Biochemist: The target is a bacterial carrier domain-containing protein, with the sequence MNDFERPIIEYISIMAAETGAAPVVRDTPLLEIGLLDSISLVKLVHFLEERFKISIPDTEIRAELFESPAKLASYVSRRAAQPA

The starting nanobody, numbered sequentially along its chain, is QVQLVESGGGSVQAGGSLRLSCAASGRYFSLYNMAWFRQAPGKERENVAVIRALIGDTYYAESVKGRFTISRDNAKNTVYLQMNSLKPEDTAVYYCAATLNPRGNLGSPPGYDYWGQGTQVTVSS

Here is the predicted structure of the unmutated complex.
Amino acid sequence: MNDFERPIIEYISIMAAETGAAPVVRDTPLLEIGLLDSISLVKLVHFLEERFKISIPDTEIRAELFESPAKLASYVSRRAAQPA
Amino acid sequence: QVQLVESGGGSVQAGGSLRLSCAASGRYFSLYNMAWFRQAPGKERENVAVIRALIGDTYYAESVKGRFTISRDNAKNTVYLQMNSLKPEDTAVYYCAATLNPRGNLGSPPGYDYWGQGTQVTVSS
């Protein structure tokens, strides 16, 4: 589990627990199971930007991004590797 | 915390077309569910069309199906309503609405947190 996946999985699992849902794993289909609503997604984007010191343009906030924690971590890893 | 400004309203003869635009300001536009509502004189505000965040599936009032198309351009923070084959019955003030809350009734005014000022559409026979 890489340096990006672990914090993302932990954060999403905390949000899931607030609604009584089970912890997520790297391939959990986040949008399909109804785990995240739009308010939770805003919080998740804010968490990613703050935790990993990245800026996510609104044009890149797409459904593909939130397919799974692994997909999200891959995106964040690519953004974090880019100089400002 | 989004501000909405409608434009594109006006007068047109029956059978004509208009395109309404709703410019949104603020962050996270792609996460908002967006809708168009309309209110004719003496009537209650009614849903015309909905486009949901992310997946982008759409819903239309029966009275406008096949004639109206809702769309969004997340790069421009804008929602559109293409109105074709307009009828005098389409005369109303048209409102753009937005919400982050997917659990509300998106076909009803209380389901939306943010509203524009409205734009008048008048269809003459």

Structural biologist: Every structure and binding outcome here is predicted, not measured.

Biochemist: Should I expect p.Asp57Gly to change binding?

Structural biologist: Yes, for the better, as predicted. Neither residue at this CDR2 position keeps a steady target contact, but nearby binder Ile55 now packs against target Leu31. Glycine may let the loop settle closer. This variant becomes the template, the best design so far.

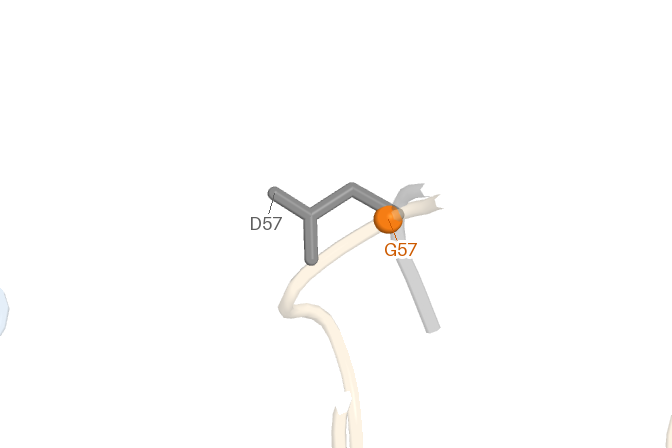
p.Asp57Gly, with the old binder overlaid on the new pose, the old side chain gray and the new residue orange; no target residue (blue in close-ups) is near enough to draw. Each close-up shows one of several predicted models, with close polar atoms joined by dashes; the text goes by what most predictions agree on, which may be fewer bonds.

Biochemist: Is the p.Tyr28Asn variant a stronger binder than the template?

Structural biologist: No, it is predicted to be far weaker. In CDR1, Tyr28 rests against target Val42, Val45 and Ile61, hydrogen-bonds to His46 and uses its backbone to bond to Asp58. Asparagine gives no reliable pose, probably being too small and polar for that greasy patch.

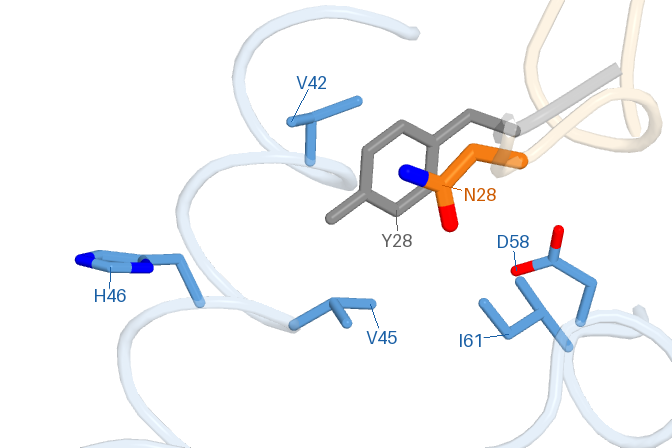
p.Tyr28Asn with target Val42, Val45, His46, Asp58 and Ile61.

Biochemist: Is p.Asn101Phe a gain-of-affinity substitution?

Structural biologist: No, it reduces predicted affinity. Asn101 in CDR3 lies against target Ile39. Phenylalanine might seem a natural partner for isoleucine, but the complex becomes uncertain, perhaps because the ring lacks room.

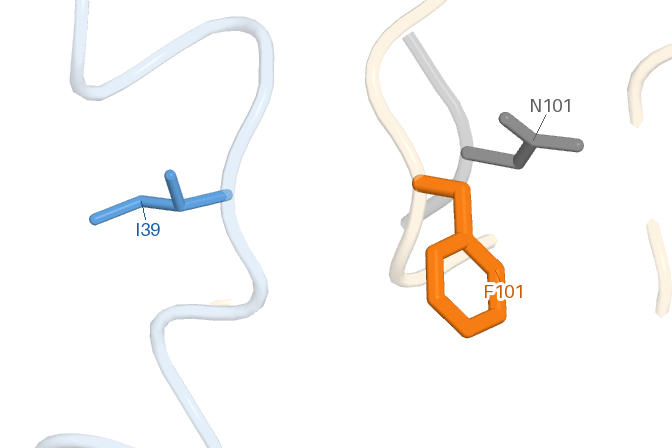
p.Asn101Phe with target Ile39.

Biochemist: Does p.Tyr28Phe leave binding intact, or change it?

Structural biologist: It greatly improves modelled binding. The ring keeps its packing on target Val42, Val45 and Ile61, and the backbone bond to Asp58 survives. The hydrogen bond to His46 gives way to packing, while binder Leu54 loses contact with target Phe66. I infer that this largely nonpolar patch prefers a ring without a hydroxyl, which is costly to strip of water. Phe28 joins the template.

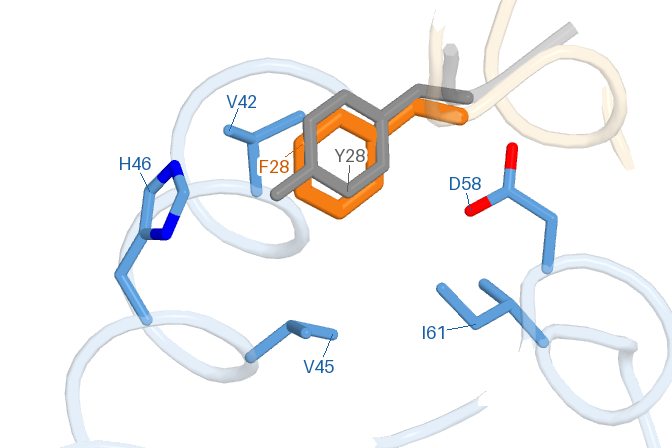
p.Tyr28Phe with target Val42, Val45, His46, Asp58 and Ile61.

Biochemist: Does p.Ile55Met/p.Arg103Ser bind more strongly than the template?

Structural biologist: No, the two are predicted to be about equivalent. Methionine supplies hydrophobic contact with target Leu31 just as isoleucine does, and CDR3 position 103 has no lasting contact as arginine or serine. The template stays.

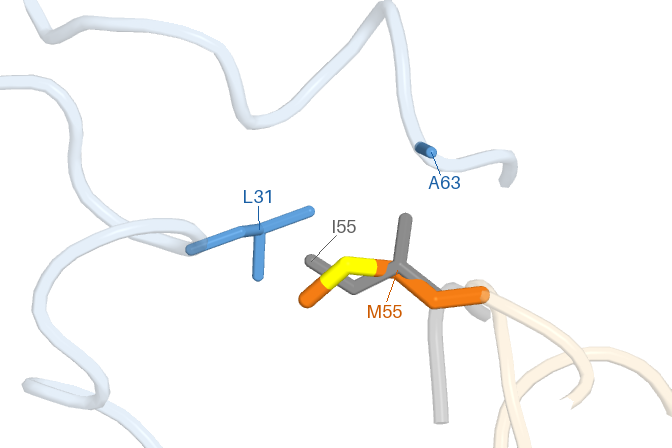
p.Ile55Met with target Leu31 and Ala63.

Biochemist: Does p.Pro102Ala/p.Arg103Ser gain affinity?

Structural biologist: Yes, computed affinity improves. Pro102 only grazes target Asp37, and neither new residue touches the target steadily, so contacts don't explain the gain. Removing proline may relax CDR3, but neither substitution appears alone, so the pair shares the credit. Both enter the template.

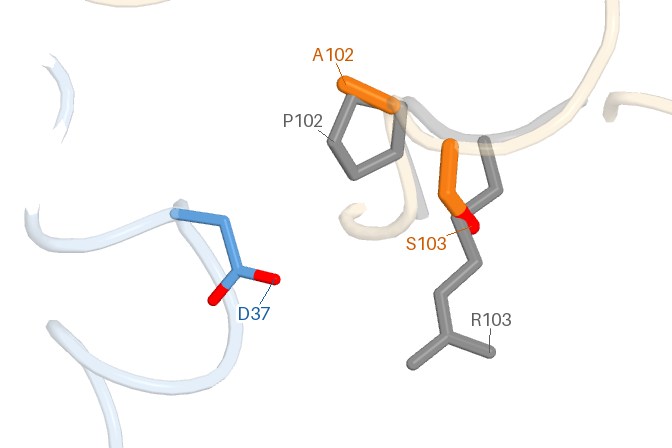
p.Pro102Ala/p.Arg103Ser with target Asp37.

Biochemist: Should I expect p.Phe28Asn to alter binding?

Structural biologist: Yes, much for the worse in the prediction. Phe28 covers target Val42, Val45, His46 and Ile61, whereas asparagine again yields no dependable placement. A short amide presumably cannot stand in for the ring.

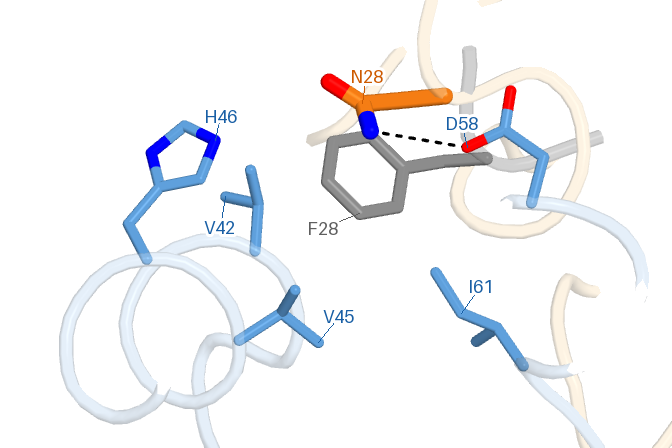
p.Phe28Asn with target Val42, Val45, His46, Asp58 and Ile61.

Biochemist: Is p.Leu31Glu/p.Ile55Val stronger than the template?

Structural biologist: No, it is modelled as far weaker, with an uncertain pose. The binder's Leu31, in CDR1, nestles against target Leu41, Val42 and Ile61, and its backbone bonds to Ser38. Glutamate would bring charge into that hydrophobic site, though valine at 55 might also fall short of the target's Leu31.

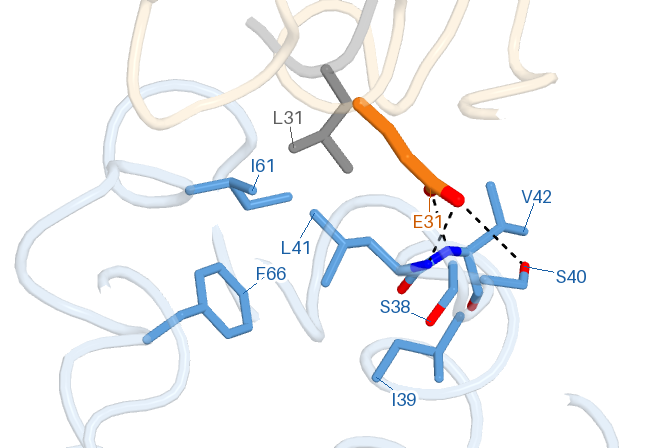
p.Leu31Glu with target Ser38, Leu41, Val42, Ile61 and Phe66.

Biochemist: Does p.Phe28Asp raise affinity?

Structural biologist: No, predicted affinity drops sharply, and no convincing complex emerges. Aspartate replaces the ring with a short, charged group beside the target's valines and acidic Asp58, probably a poor match for both.

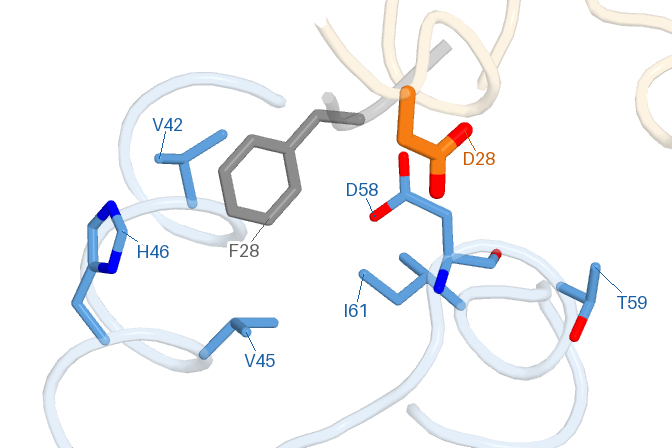
p.Phe28Asp overlaid on the template's pose, with target Val42, Val45, His46, Asp58 and Ile61.

Biochemist: Will p.Gly26His preserve binding, or shift it?

Structural biologist: It makes predicted binding much worse. Glycine and histidine both just brush target Asp58, so the contacts offer no explanation. CDR1 may need a backbone shape here that glycine adopts more easily.

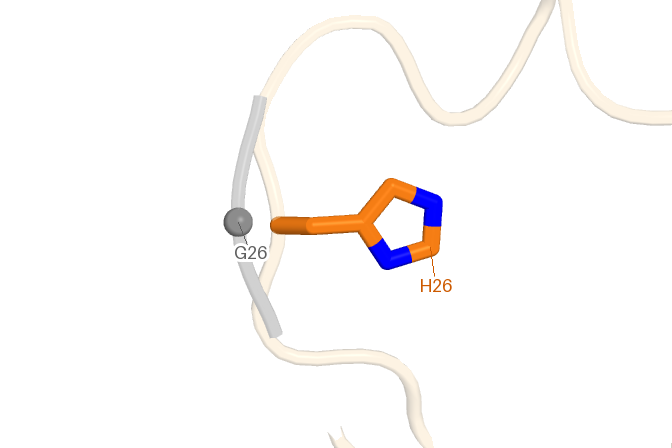
p.Gly26His, with no target residue near enough to draw.

Biochemist: Is the p.Leu31Ser/p.Asn101Ser variant a stronger binder?

Structural biologist: No, it is expected to be far weaker and has no trustworthy pose. Serine is probably too small to replace binder Leu31 against target Leu41, Val42 and Ile61. Asn101's contact with target Ile39 is also at stake, so either substitution could contribute.

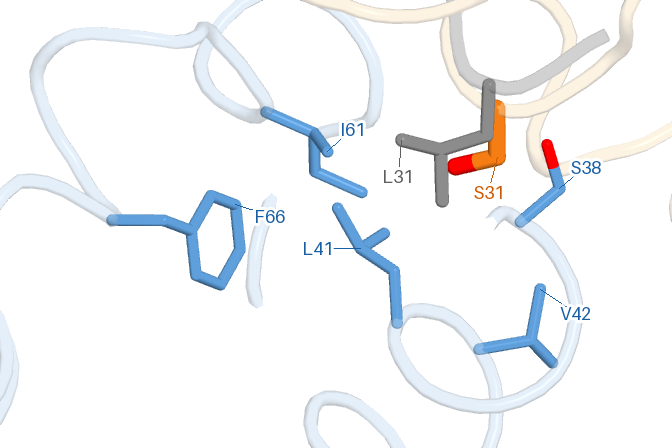
p.Leu31Ser with target Ser38, Leu41, Val42, Ile61 and Phe66.

Biochemist: Is p.Arg27Trp/p.Phe29Val a gain in affinity?

Structural biologist: No, computed affinity falls steeply, and the docking is unresolved. Arg27 in CDR1 forms salt bridges with target Glu49 and Asp58 and hydrogen-bonds to the Ile56 backbone. Tryptophan cannot form salt bridges. Binder Phe29 only skims Asp58, but it may support the loop, so valine could matter too.

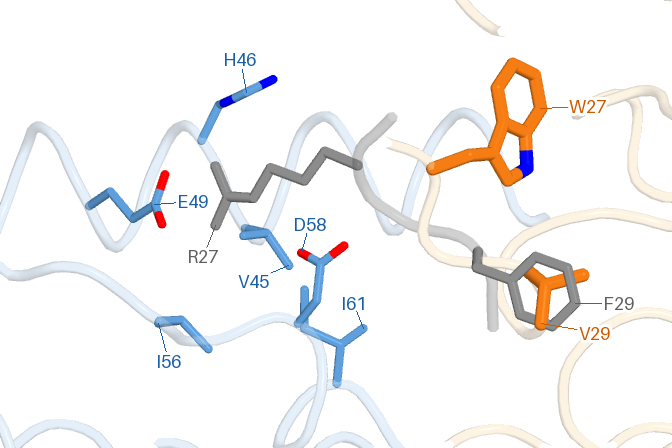
p.Arg27Trp/p.Phe29Val overlaid on the template's pose, with target Glu49, Ile56 and Asp58.

Biochemist: Should I expect binding to change with p.Phe28Pro/p.Ala53Thr?

Structural biologist: Yes, the prediction is far worse, with no clear binding mode. Proline lacks both the aromatic ring and the backbone NH, likely compromising the packing and the bond to target Asp58. Ala53 in CDR2 scarcely meets target Ser38, and threonine's effect cannot be separated out.

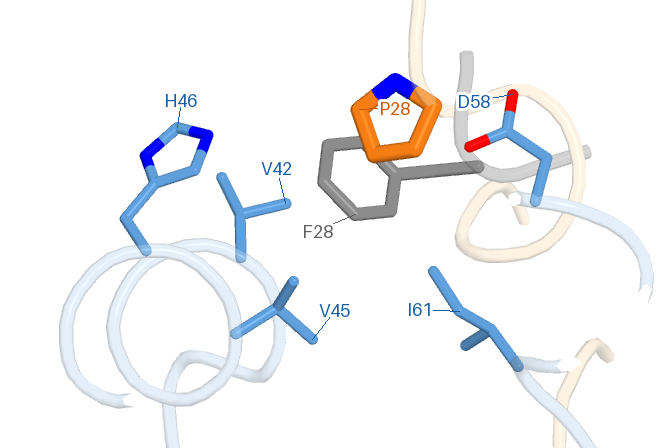
p.Phe28Pro with target Val42, Val45, His46, Asp58 and Ile61.

Biochemist: Does p.Arg27Asp/p.Ser30Thr outperform the template?

Structural biologist: No, it is predicted to bind far more weakly and cannot be placed reliably. Aspartate would face target Glu49 and Asp58 with a like charge, inviting repulsion. Ser30 in CDR1 hydrogen-bonds to the target's Ile61 backbone, and whether threonine could do so remains open.

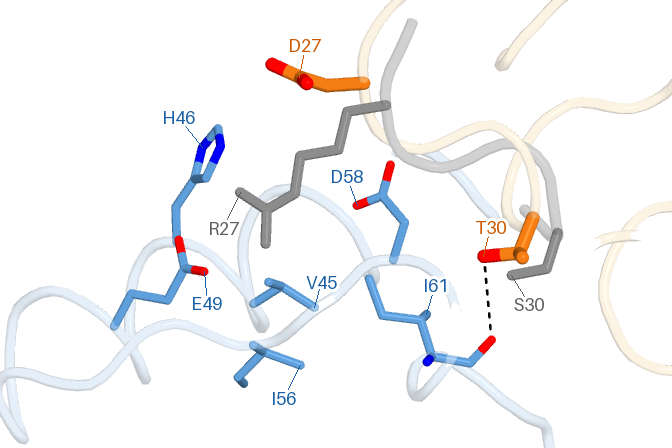
p.Arg27Asp/p.Ser30Thr with target Glu49, Ile56, Asp58 and Ile61.

Biochemist: Does p.Arg27Leu improve affinity?

Structural biologist: No, it greatly reduces modelled affinity and leaves the pose in doubt. Here arginine is the only residue replaced. Leucine offers nothing polar to target Glu49, Asp58 or the Ile56 backbone, which suggests that arginine's charged tip matters.

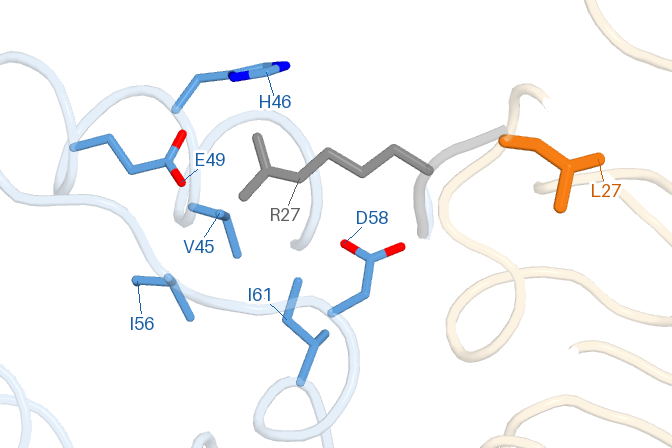
p.Arg27Leu overlaid on the template's pose, with target Glu49, Ile56 and Asp58.

Biochemist: Does p.Arg27His/p.Leu31Ile keep binding as it is?

Structural biologist: No, predicted binding is much worse, without a credible pose. Histidine is shorter than arginine and mostly neutral, so it probably cannot bridge target Glu49 and Asp58. Isoleucine stays hydrophobic but branches closer to the backbone, and its fit against target Leu41, Val42 and Ile61 can't be judged from this pair.

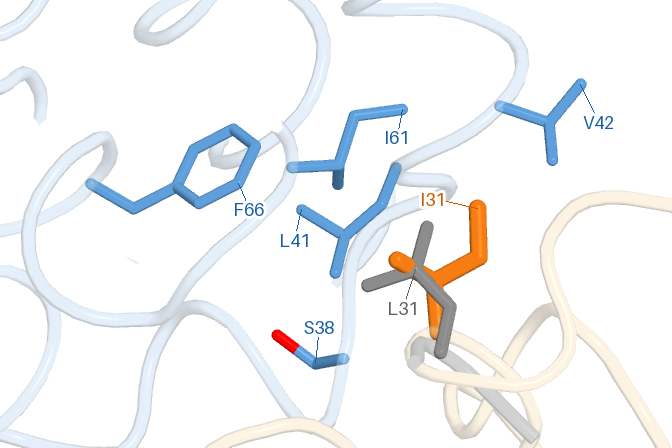
p.Leu31Ile with target Ser38, Leu41, Val42, Ile61 and Phe66.

Biochemist: Which design comes out best overall?

Structural biologist: The one carrying p.Tyr28Phe/p.Asp57Gly/p.Pro102Ala/p.Arg103Ser. It is predicted to bind far better than the start, with moderate confidence in the interface. Its sequence is QVQLVESGGGSVQAGGSLRLSCAASGRFFSLYNMAWFRQAPGKERENVAVIRALIGGTYYAESVKGRFTISRDNAKNTVYLQMNSLKPEDTAVYYCAATLNASGNLGSPPGYDYWGQGTQVTVSS

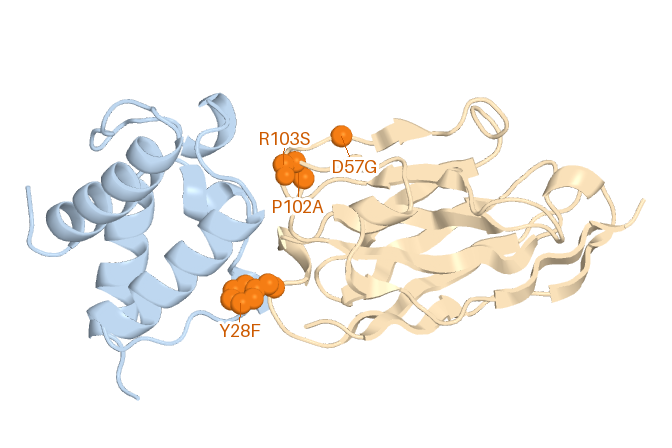
The final complex, with the target pale blue, the binder pale orange and side chains that differ from the start as orange spheres.

Biochemist: What does this target want from a binder?

Structural biologist: The predictions favor an interface centered on CDR1. Position 27 needs a long, positive side chain, arginine, for target Glu49 and Asp58. Position 28 needs an aromatic ring, phenylalanine over tyrosine, against target Val42, Val45, His46 and Ile61. Binder Ser30 bonds to the Ile61 backbone and binder Leu31 fills the neighboring hydrophobic site, though neither is varied alone.

Around that core, the binder's nonpolar Leu54 and Ile55 meet the target's Leu31, Leu100 lies on target Ser38 and Val42, and Asn101 on Ile39. The models also prefer glycine at 57 and alanine with serine at 102 and 103, all without steady contacts. They argue against losing the positive charge at 27, putting small polar or charged residues at 28 and probably 31, and adding bulky rings at 26 or 101.